# Shaping a minibinder against the UPF0102 protein BWY60_00855

Our target was BWY60_00855, a UPF0102 family protein from the Terrabacteria group. The site in question consisted of a strand near its C-terminus, the loops at either end of that strand, and a neighbouring helical surface.

The target sequence was: MKTSAKLLGTIGEQKSCDYLTEDGYEILEKNYRCKFGEIDIIAKKGGLIIFIEVKTRSKNNFCEPEESVNDFKIRHIRNCANYYIQQKELGDYEFNFDVISIIVKDKTMSLKHFRNCNI

The binder began as this 67-residue miniprotein: NNGPSEDVRTIINVKGIVVIADQIDNDKKRVIKLAIPSKGIRKKKKYKTKKELKKAYDALVKKLESL

Computed backbone of the complex, before any changes:
Amino acid sequence: MKTSAKLLGTIGEQKSCDYLTEDGYEILEKNYRCKFGEIDIIAKKGGLIIFIEVKTRSKNNFCEPEESVNDFKIRHIRNCANYYIQQKELGDYEFNFDVISIIVKDKTMSLKHFRNCNI
Amino acid sequence: NNGPSEDVRTIINVKGIVVIADQIDNDKKRVIKLAIPSKGIRKKKKYKTKKELKKAYDALVKKLESL
């Protein structure tokens, strides 16, 4: 059974949440949207809140996503995160921006979690 | 504030047996987890190096696929 790119992205986000939960994070938001853009996952562990971009691709279906997060998208993510922080009054927390990269090939899934990406 | 770091998890399901290879906690933990959910079996083994982790993972998956 073949999975479309849209379904693959949804699966990747769910696997990311599973991974984060097993690593002790509490999932605060999934697919958070505001006037500045969107953030795929927002999670908390102790005094640290992370804003996460999830990239999912399949080596067997189509051209692989080759793009890193560009400056324009980074600014939108930062602005969206700042808006979230203000709305939830989270000024006393530490914040990181993380990327989770997921590659699916046949029945294998590889998840890489890049922590504290200076965005 | 730590600098950038990378955690890696590889997951495969072979005939109902789930194998997870974790290289996490800023490369301080290198673990293979094996679970057979239908039997409630879970096993875990730690590894000293990335090379040993990869070798053990590849060997385990190959063995399971031959069953």
């Amino acid at each position: 059974m073949k999975t479309s790119a849209k379904l693959l992205g949804t699966i990747g986000e769910q696997k990311s949440c599973d991974y984060l939960t097993e690593d002790g994070y509490e999932i605060l938001e999934k697919n958070y949207r505001c006037k500045f853009g969107e953030i795929d996952i927002i999670a908390k562990k102790g005094g640290l809140i992370i804003f996460i971009e999830v990239k999912t691709r399949s080596k067997n279906n189509f051209c692989e996503p080759e793009e890193s997060v560009n400056d324009f998208k980074i600014r939108h993510i930062r602005n969206c995160a700042n808006y979230y922080i203000q709305q939830k009054e989270l000024g006393d927390y530490e914040f990181n921006f993380d990327v989770i990269s997921i590659i699916v090939k046949d029945k294998t899934m590889s998840l890489k979690h890049f922590r504290n990406c200076n965005i | 504030n730590n600098g950038p770091s990378e955690d890696v998890r590889t997951i495969i399901n072979v005939k109902g047996i789930v194998v997870i290879a974790d290289q996490i906690d800023n490369d301080k933990k290198r673990v293979i987890k094996l679970a057979i959910p239908s039997k409630g079996i879970r096993k875990k083994k730690k590894y000293k190096t990335k090379k040993e982790l990869k070798k053990a993972y590849d060997a385990l998956v190959k063995k399971l696929e031959s069953l």

Every structure and every effect on binding here was computed, and none was measured. In each round a script made one or two mutations in the best design so far, which I'll call the incumbent, and the variant took over only if it was predicted to do better.

## The binder's N-terminal loop and first strand

Round 1 combined N1E and I12D, and together they likely disfavored complex formation. Binder Asn1 sat at the tip of the N-terminal loop, and Ile12 in the first strand. Both became acidic, and the strand gave up a hydrophobic side chain. Neither the starting design nor the variant could be placed reliably on the target, so contacts offered no explanation. The starting design stayed.

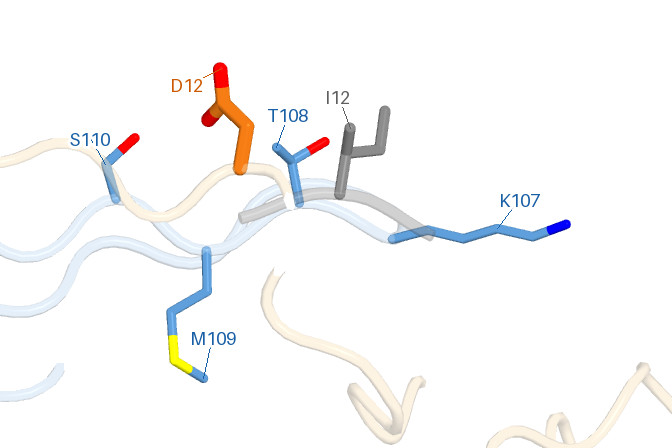
Binder mutation I12D, with the old side chain in gray, the new one in orange, and target Lys107, Thr108, Met109 and Ser110 in blue. Only one of the repeated predictions is pictured each time, with dashes for its possible hydrogen bonds; the text counts only contacts that most of the models share.

Round 2 introduced N1Q, and what we got was essentially no shift in predicted binding. Glutamine kept the neutral amide at the binder's tip and lengthened it by one carbon, but it found no lasting partner on the target. The mutation was dropped.

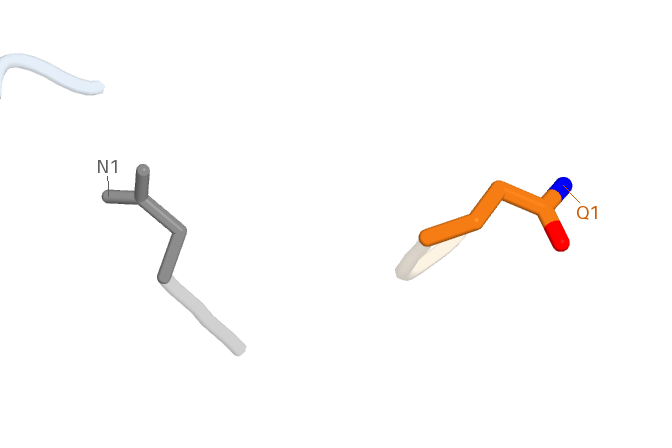
Binder mutation N1Q in an overlay of the two designs, with no target residue near enough to draw.

In round 3, the binder carrying G3Q and P4S showed about the same predicted affinity as the incumbent. A flexible glycine and a rigid proline in the loop both became polar residues. Binder Gln3 only grazed the target from Arg115 to Asn118, while Ser4 brushed target Arg115 and Asn116. Such glancing contacts presumably added little, and neither mutation was kept.

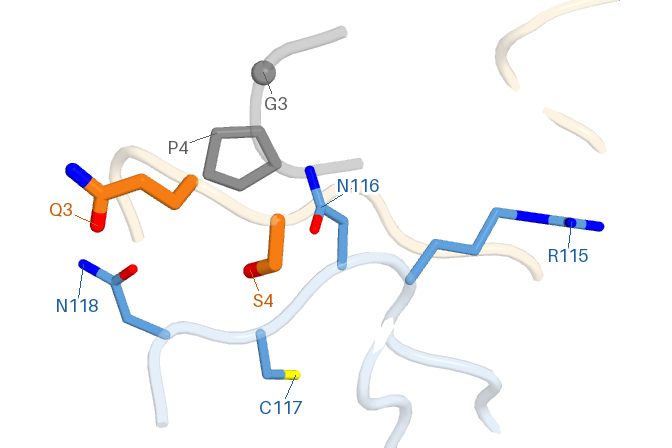
Binder mutations G3Q and P4S, overlaid beside target Arg115, Asn116, Cys117 and Asn118.

In the D7S and K44E variant of round 4, predicted recognition of the target improved over the incumbent. Now we had a credible pose to look at. Binder Ser7, at the end of the loop, made a backbone-to-backbone hydrogen bond with target His113 and also hydrogen-bonded to target Arg115. Binder Glu44, in the fourth strand, had no consistent contact, although the charge reversal might have suited a lysine-rich site from a distance. We couldn't divide the credit, and both mutations were carried forward.

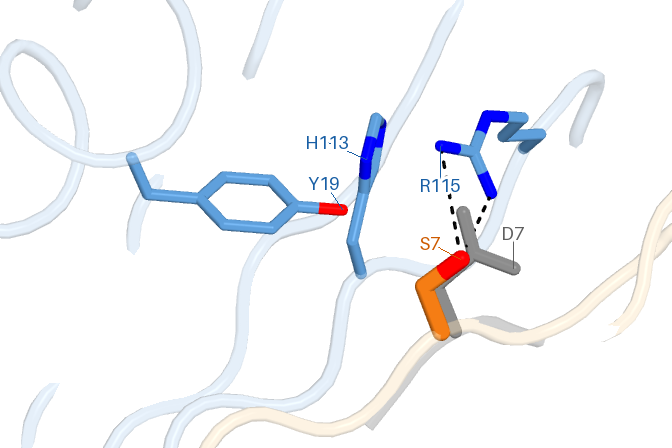
Binder mutation D7S with target Tyr19, His113 and Arg115.

Round 5 tried S7P, which likely disfavored complex formation to a large degree. Where binder Ser7 had bonded to target His113 and Arg115, there was no longer a dependable pose at all. Proline has no backbone amide hydrogen and restricts the chain's geometry, so it plausibly upset the way the loop led into the first strand. The incumbent kept its serine.

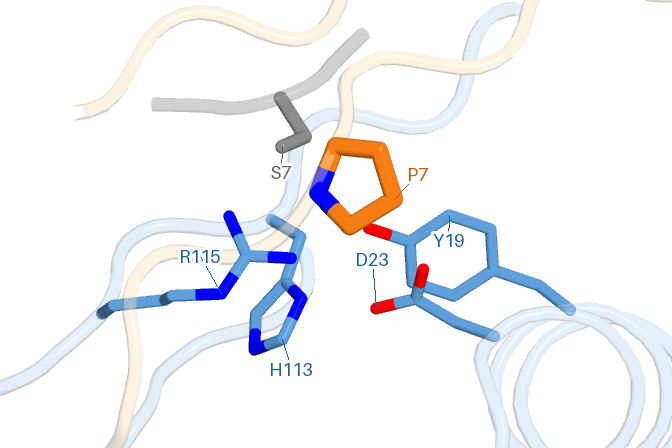
Binder mutation S7P, overlaid beside target Tyr19, Asp23, His113 and Arg115.

## Charges facing the target's helix

Round 6 introduced V18E, and what we got was an improvement in predicted binding. Val18, in the binder's second strand, had made no persistent contact. The longer, negatively charged glutamate formed a salt bridge with target Lys15, and elsewhere binder Ile12 came to rest against target Lys107. As a single mutation, V18E earned the credit, most plausibly through that new charge pair. It joined the incumbent.

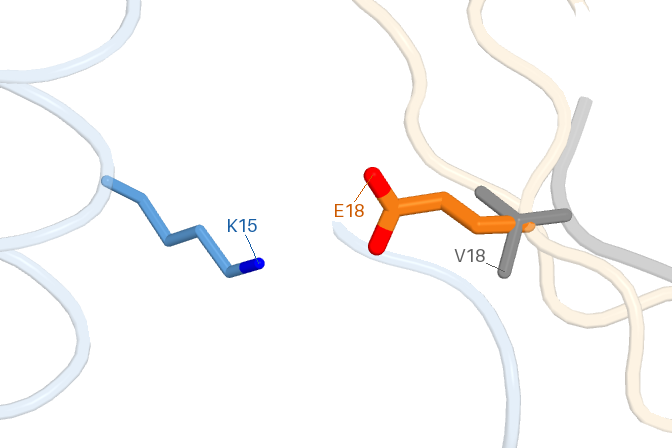
Binder mutation V18E with target Lys15.

In round 7, the binder carrying R9E showed a large loss of predicted affinity compared with the incumbent. Consider how much Arg9 had been doing from the binder's first strand. It lay against target Tyr19 and Leu111, formed a salt bridge with target Glu22, and shared a backbone hydrogen bond with Leu111. With glutamate there, no reliable pose remained. The likely reason was that an acid now faced an acid, without arginine's long side chain to cover the tyrosine. Arg9 stayed.

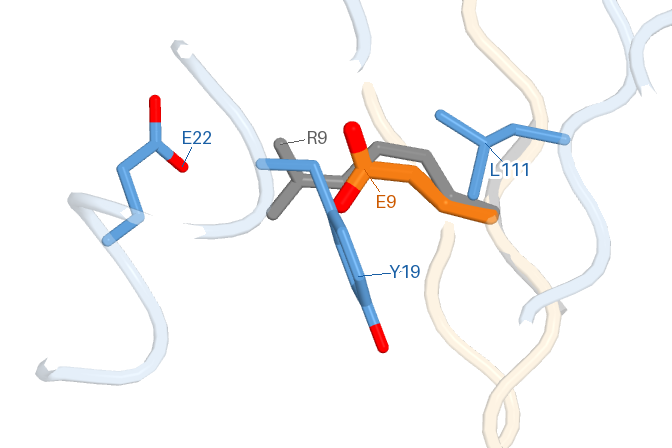
Binder mutation R9E, overlaid beside target Tyr19, Glu22 and Leu111.

In the R9E and T10L variant of round 8, modelled recognition was far poorer than in the incumbent. Binder Thr10 had only skimmed target Thr108, Met109 and Ser110. Putting a larger hydrophobic residue there did not make up for the charge reversal next door, and again the complex could not be modelled with confidence. Both mutations were discarded.

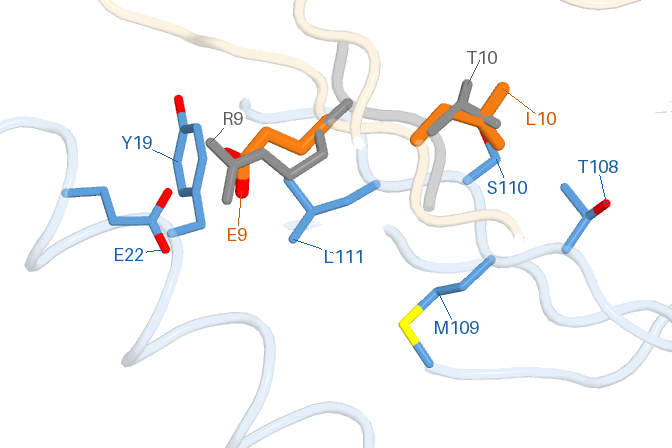
Binder mutations R9E and T10L, overlaid beside target Tyr19, Glu22 and Thr108 through Leu111.

## Along the target's strand and its surroundings

Round 9 brought V8A, which likely disfavored complex formation. Val8, in the binder's first strand, had nestled against target Lys112, whereas alanine hardly reached that lysine or the adjacent Leu111. Remember that a lysine offers a hydrocarbon stem as well as a charge. Valine probably covered that stem better, and it also favors a strand conformation more than alanine does. The valine was retained.

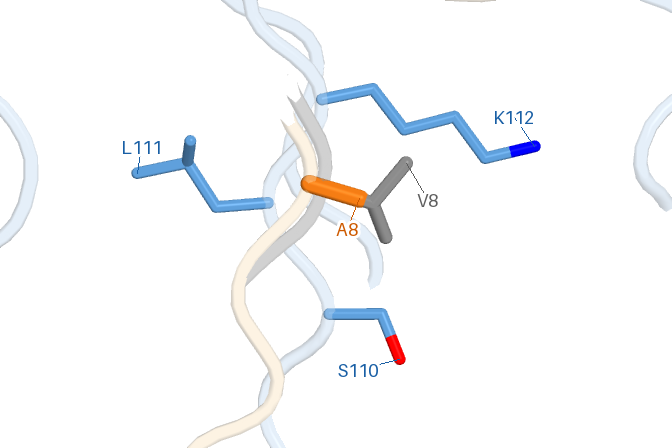
Binder mutation V8A with target Ser110, Leu111 and Lys112.

Round 10 introduced N1K and S5N, and we got no appreciable shift in computed binding. Binder Asn1 had brushed target Cys117 and Asn118, and its lysine replacement leaned on target Phe114. Meanwhile, binder position 5 lost its backbone hydrogen bond with target Arg115, keeping only light contact with that residue and His113. A gain and a loss may have cancelled, and the incumbent stood.

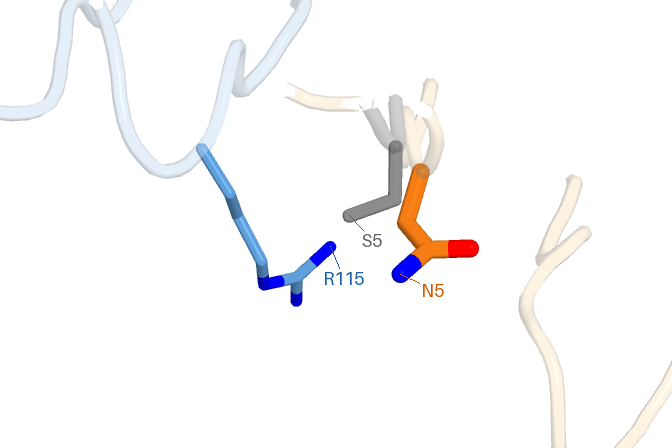
Binder mutation S5N with target Arg115.

In round 11, the binder carrying G3S and E18Q showed a loss of predicted affinity relative to the incumbent. In the binder's loop, position 3 merely traded a faint contact with target Arg115 for one with Asn116. At binder position 18, the salt bridge to target Lys15 dwindled to a passing touch. Glutamine has roughly glutamate's shape without its charge, so the missing charge was the likelier cause, although the paired mutation left room for doubt. Neither was kept.

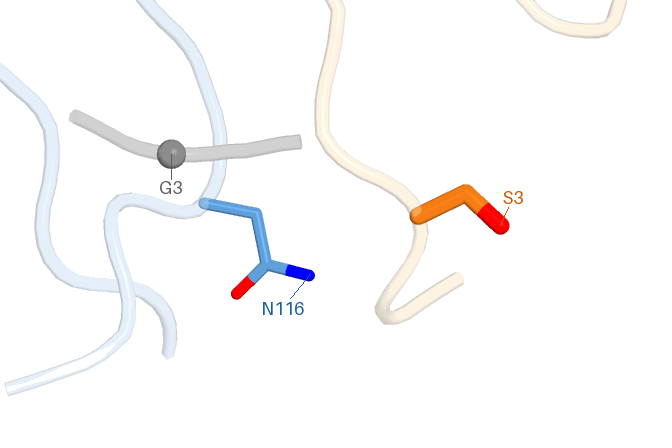
Binder mutation G3S, overlaid beside target Asn116.

In the S5T and T10S variant of round 12, predicted recognition was better than in the incumbent. Binder position 5 gained a methyl group and exchanged its backbone hydrogen bond with target Arg115 for slight contact with His113 and Phe114. Binder position 10 lost a methyl group and still just skimmed target Thr108 and Met109. Binder Glu6 also stopped resting on target Phe114. These contacts didn't explain the gain, but both mutations went forward.

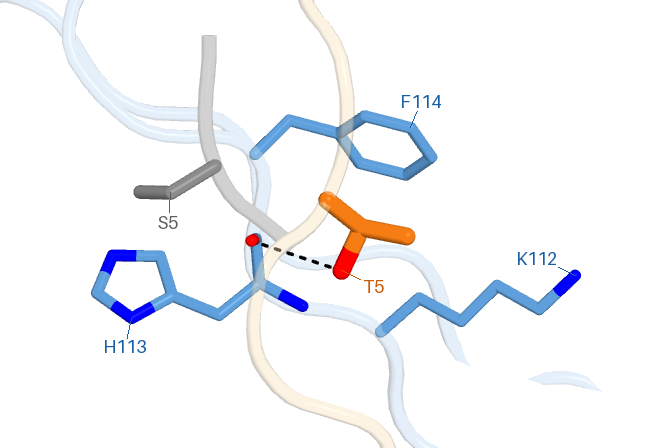
Binder mutation S5T, overlaid beside target Lys112, His113 and Phe114.

## Where the target's helix, strand and loops meet

Round 13 paired S7E with R9K, and the combination likely disfavored complex formation strongly. Binder Glu7 kept the backbone bond to target His113, hydrogen-bonded to target Tyr19 and formed a salt bridge with target Arg115, but it also sat near the like charge of target Asp23. Binder Lys9 kept only the backbone bond to target Leu111, losing arginine's contacts with Tyr19 and Glu22.

Further along, binder Ile11 came away from target Lys15 and Met109, and binder Ile12 from target Lys107, though binder Glu65 gained a salt bridge with target Lys105. My reading was that positive charge alone could not replace arginine's reach and flat end group, but Glu7 may have shared the blame. The incumbent remained.

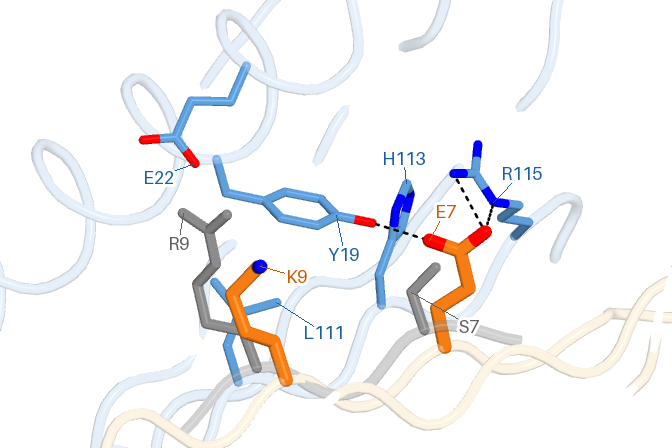
Binder mutations S7E and R9K with target Tyr19, Glu22, Leu111, His113 and Arg115.

Round 14 introduced E18N and S66A, and what we got was a decline in predicted binding. Shorter and uncharged, binder Asn18 lost the link to target Lys15 entirely. In the binder's helix, Ala66 gave up only a marginal contact with target Lys107. As in round 11, the lost salt bridge looked the more probable cause, and both mutations were set aside.

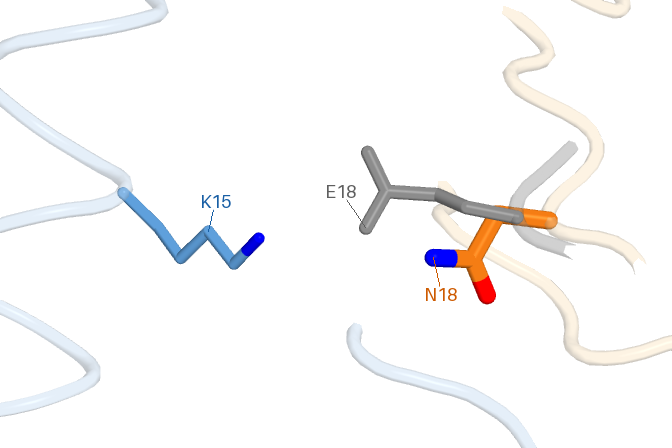
Binder mutation E18N with target Lys15.

In round 15, the binder carrying S7D and D25L showed a gain in predicted affinity over the incumbent. Binder Ser7 had lain against target Tyr19 and bonded to His113 and Arg115, while the restored aspartate only grazed target Leu111 and Lys112. Binder Ile11 also lost its packing against target Met109. Position 25, in a binder loop, had no regular target contact before or after.

The contacts therefore gave no clear reason for the gain, and neither mutation was isolated. We did learn that the serine from round 4 was dispensable in this background. Both mutations entered the incumbent.

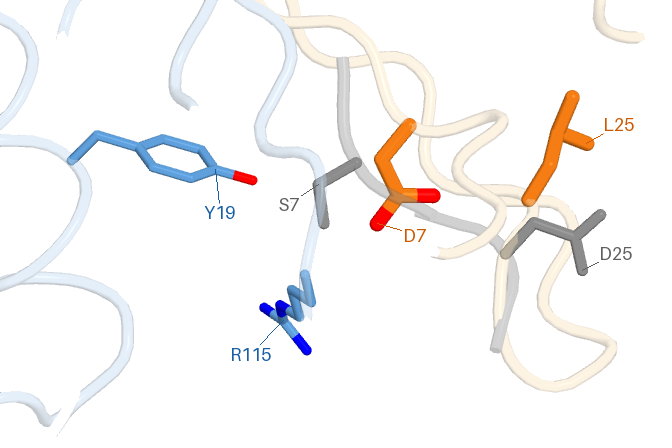
Binder mutations S7D and D25L, with target Tyr19 and Arg115 drawn.

In the V8I and E65H variant of round 16, computed recognition was far poorer than in the incumbent. Binder Ile8 still lay against target Lys112. In the binder's helix, His65 kept a hydrogen bond to target Thr108 but lost the backbone hydrogen bond that Glu65 had made to Lys107. Binder Ile12 also slipped off that lysine.

New contacts did appear: binder Pro4 with target Phe114, binder Ile11 with target Met109, and a salt bridge from binder Asp7 to target Arg115. Perhaps the hold around target Lys107 mattered more than all of these, but either mutation could have been responsible. Neither was carried forward.

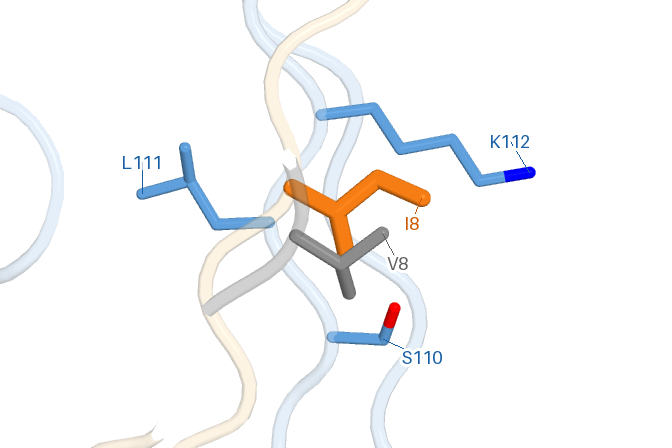
Binder mutation V8I with target Ser110, Leu111 and Lys112.

## The interface as a whole

The best design was the one from round 15, with a confidently modelled interface and far better predicted binding than the start. It carried S5T, T10S, V18E, D25L and K44E, with position 7 back at its original aspartate.

Its sequence was: NNGPTEDVRSIINVKGIEVIADQILNDKKRVIKLAIPSKGIRKEKKYKTKKELKKAYDALVKKLESL

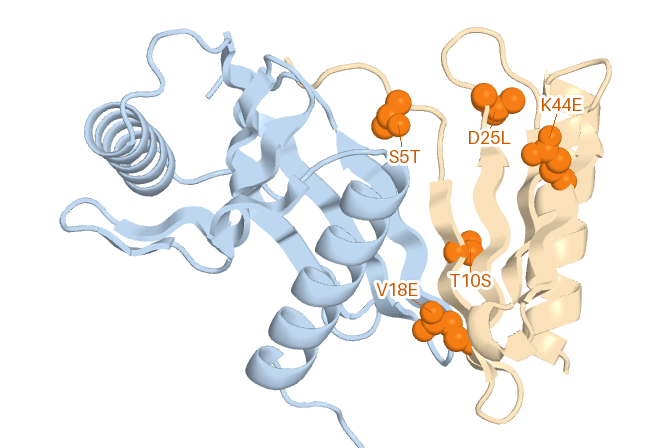
The whole final complex, with the target in pale blue, the binder in pale orange, and side chains that differ from the start as orange spheres.

So what did this target want? The predictions favored a binder strand paired with the target's own, through backbone hydrogen bonds from binder Arg9, Ile11 and Asn13 to target Leu111, Met109 and Lys107, respectively. They favored branched hydrophobic side chains along that strand, with binder Val8, Ile11 and Ile12 lying against target Lys112, Lys15 and Lys107 in turn. At one end, binder Thr5 rested on target Phe114, and at the other, binder Glu65 hydrogen-bonded to target Lys107 and Thr108.

The clearest side-chain preferences were for matched charges facing the target's helix: arginine at binder position 9 for target Glu22 and Tyr19, and glutamate at binder position 18 for target Lys15. On the binder, the predictions argued against proline at 7, alanine at 8 and glutamate at 9. With less certainty, because the mutations came in pairs, they also argued against lysine at 9, aspartate at 12, a neutral amide at 18, and isoleucine at 8 together with histidine at 65.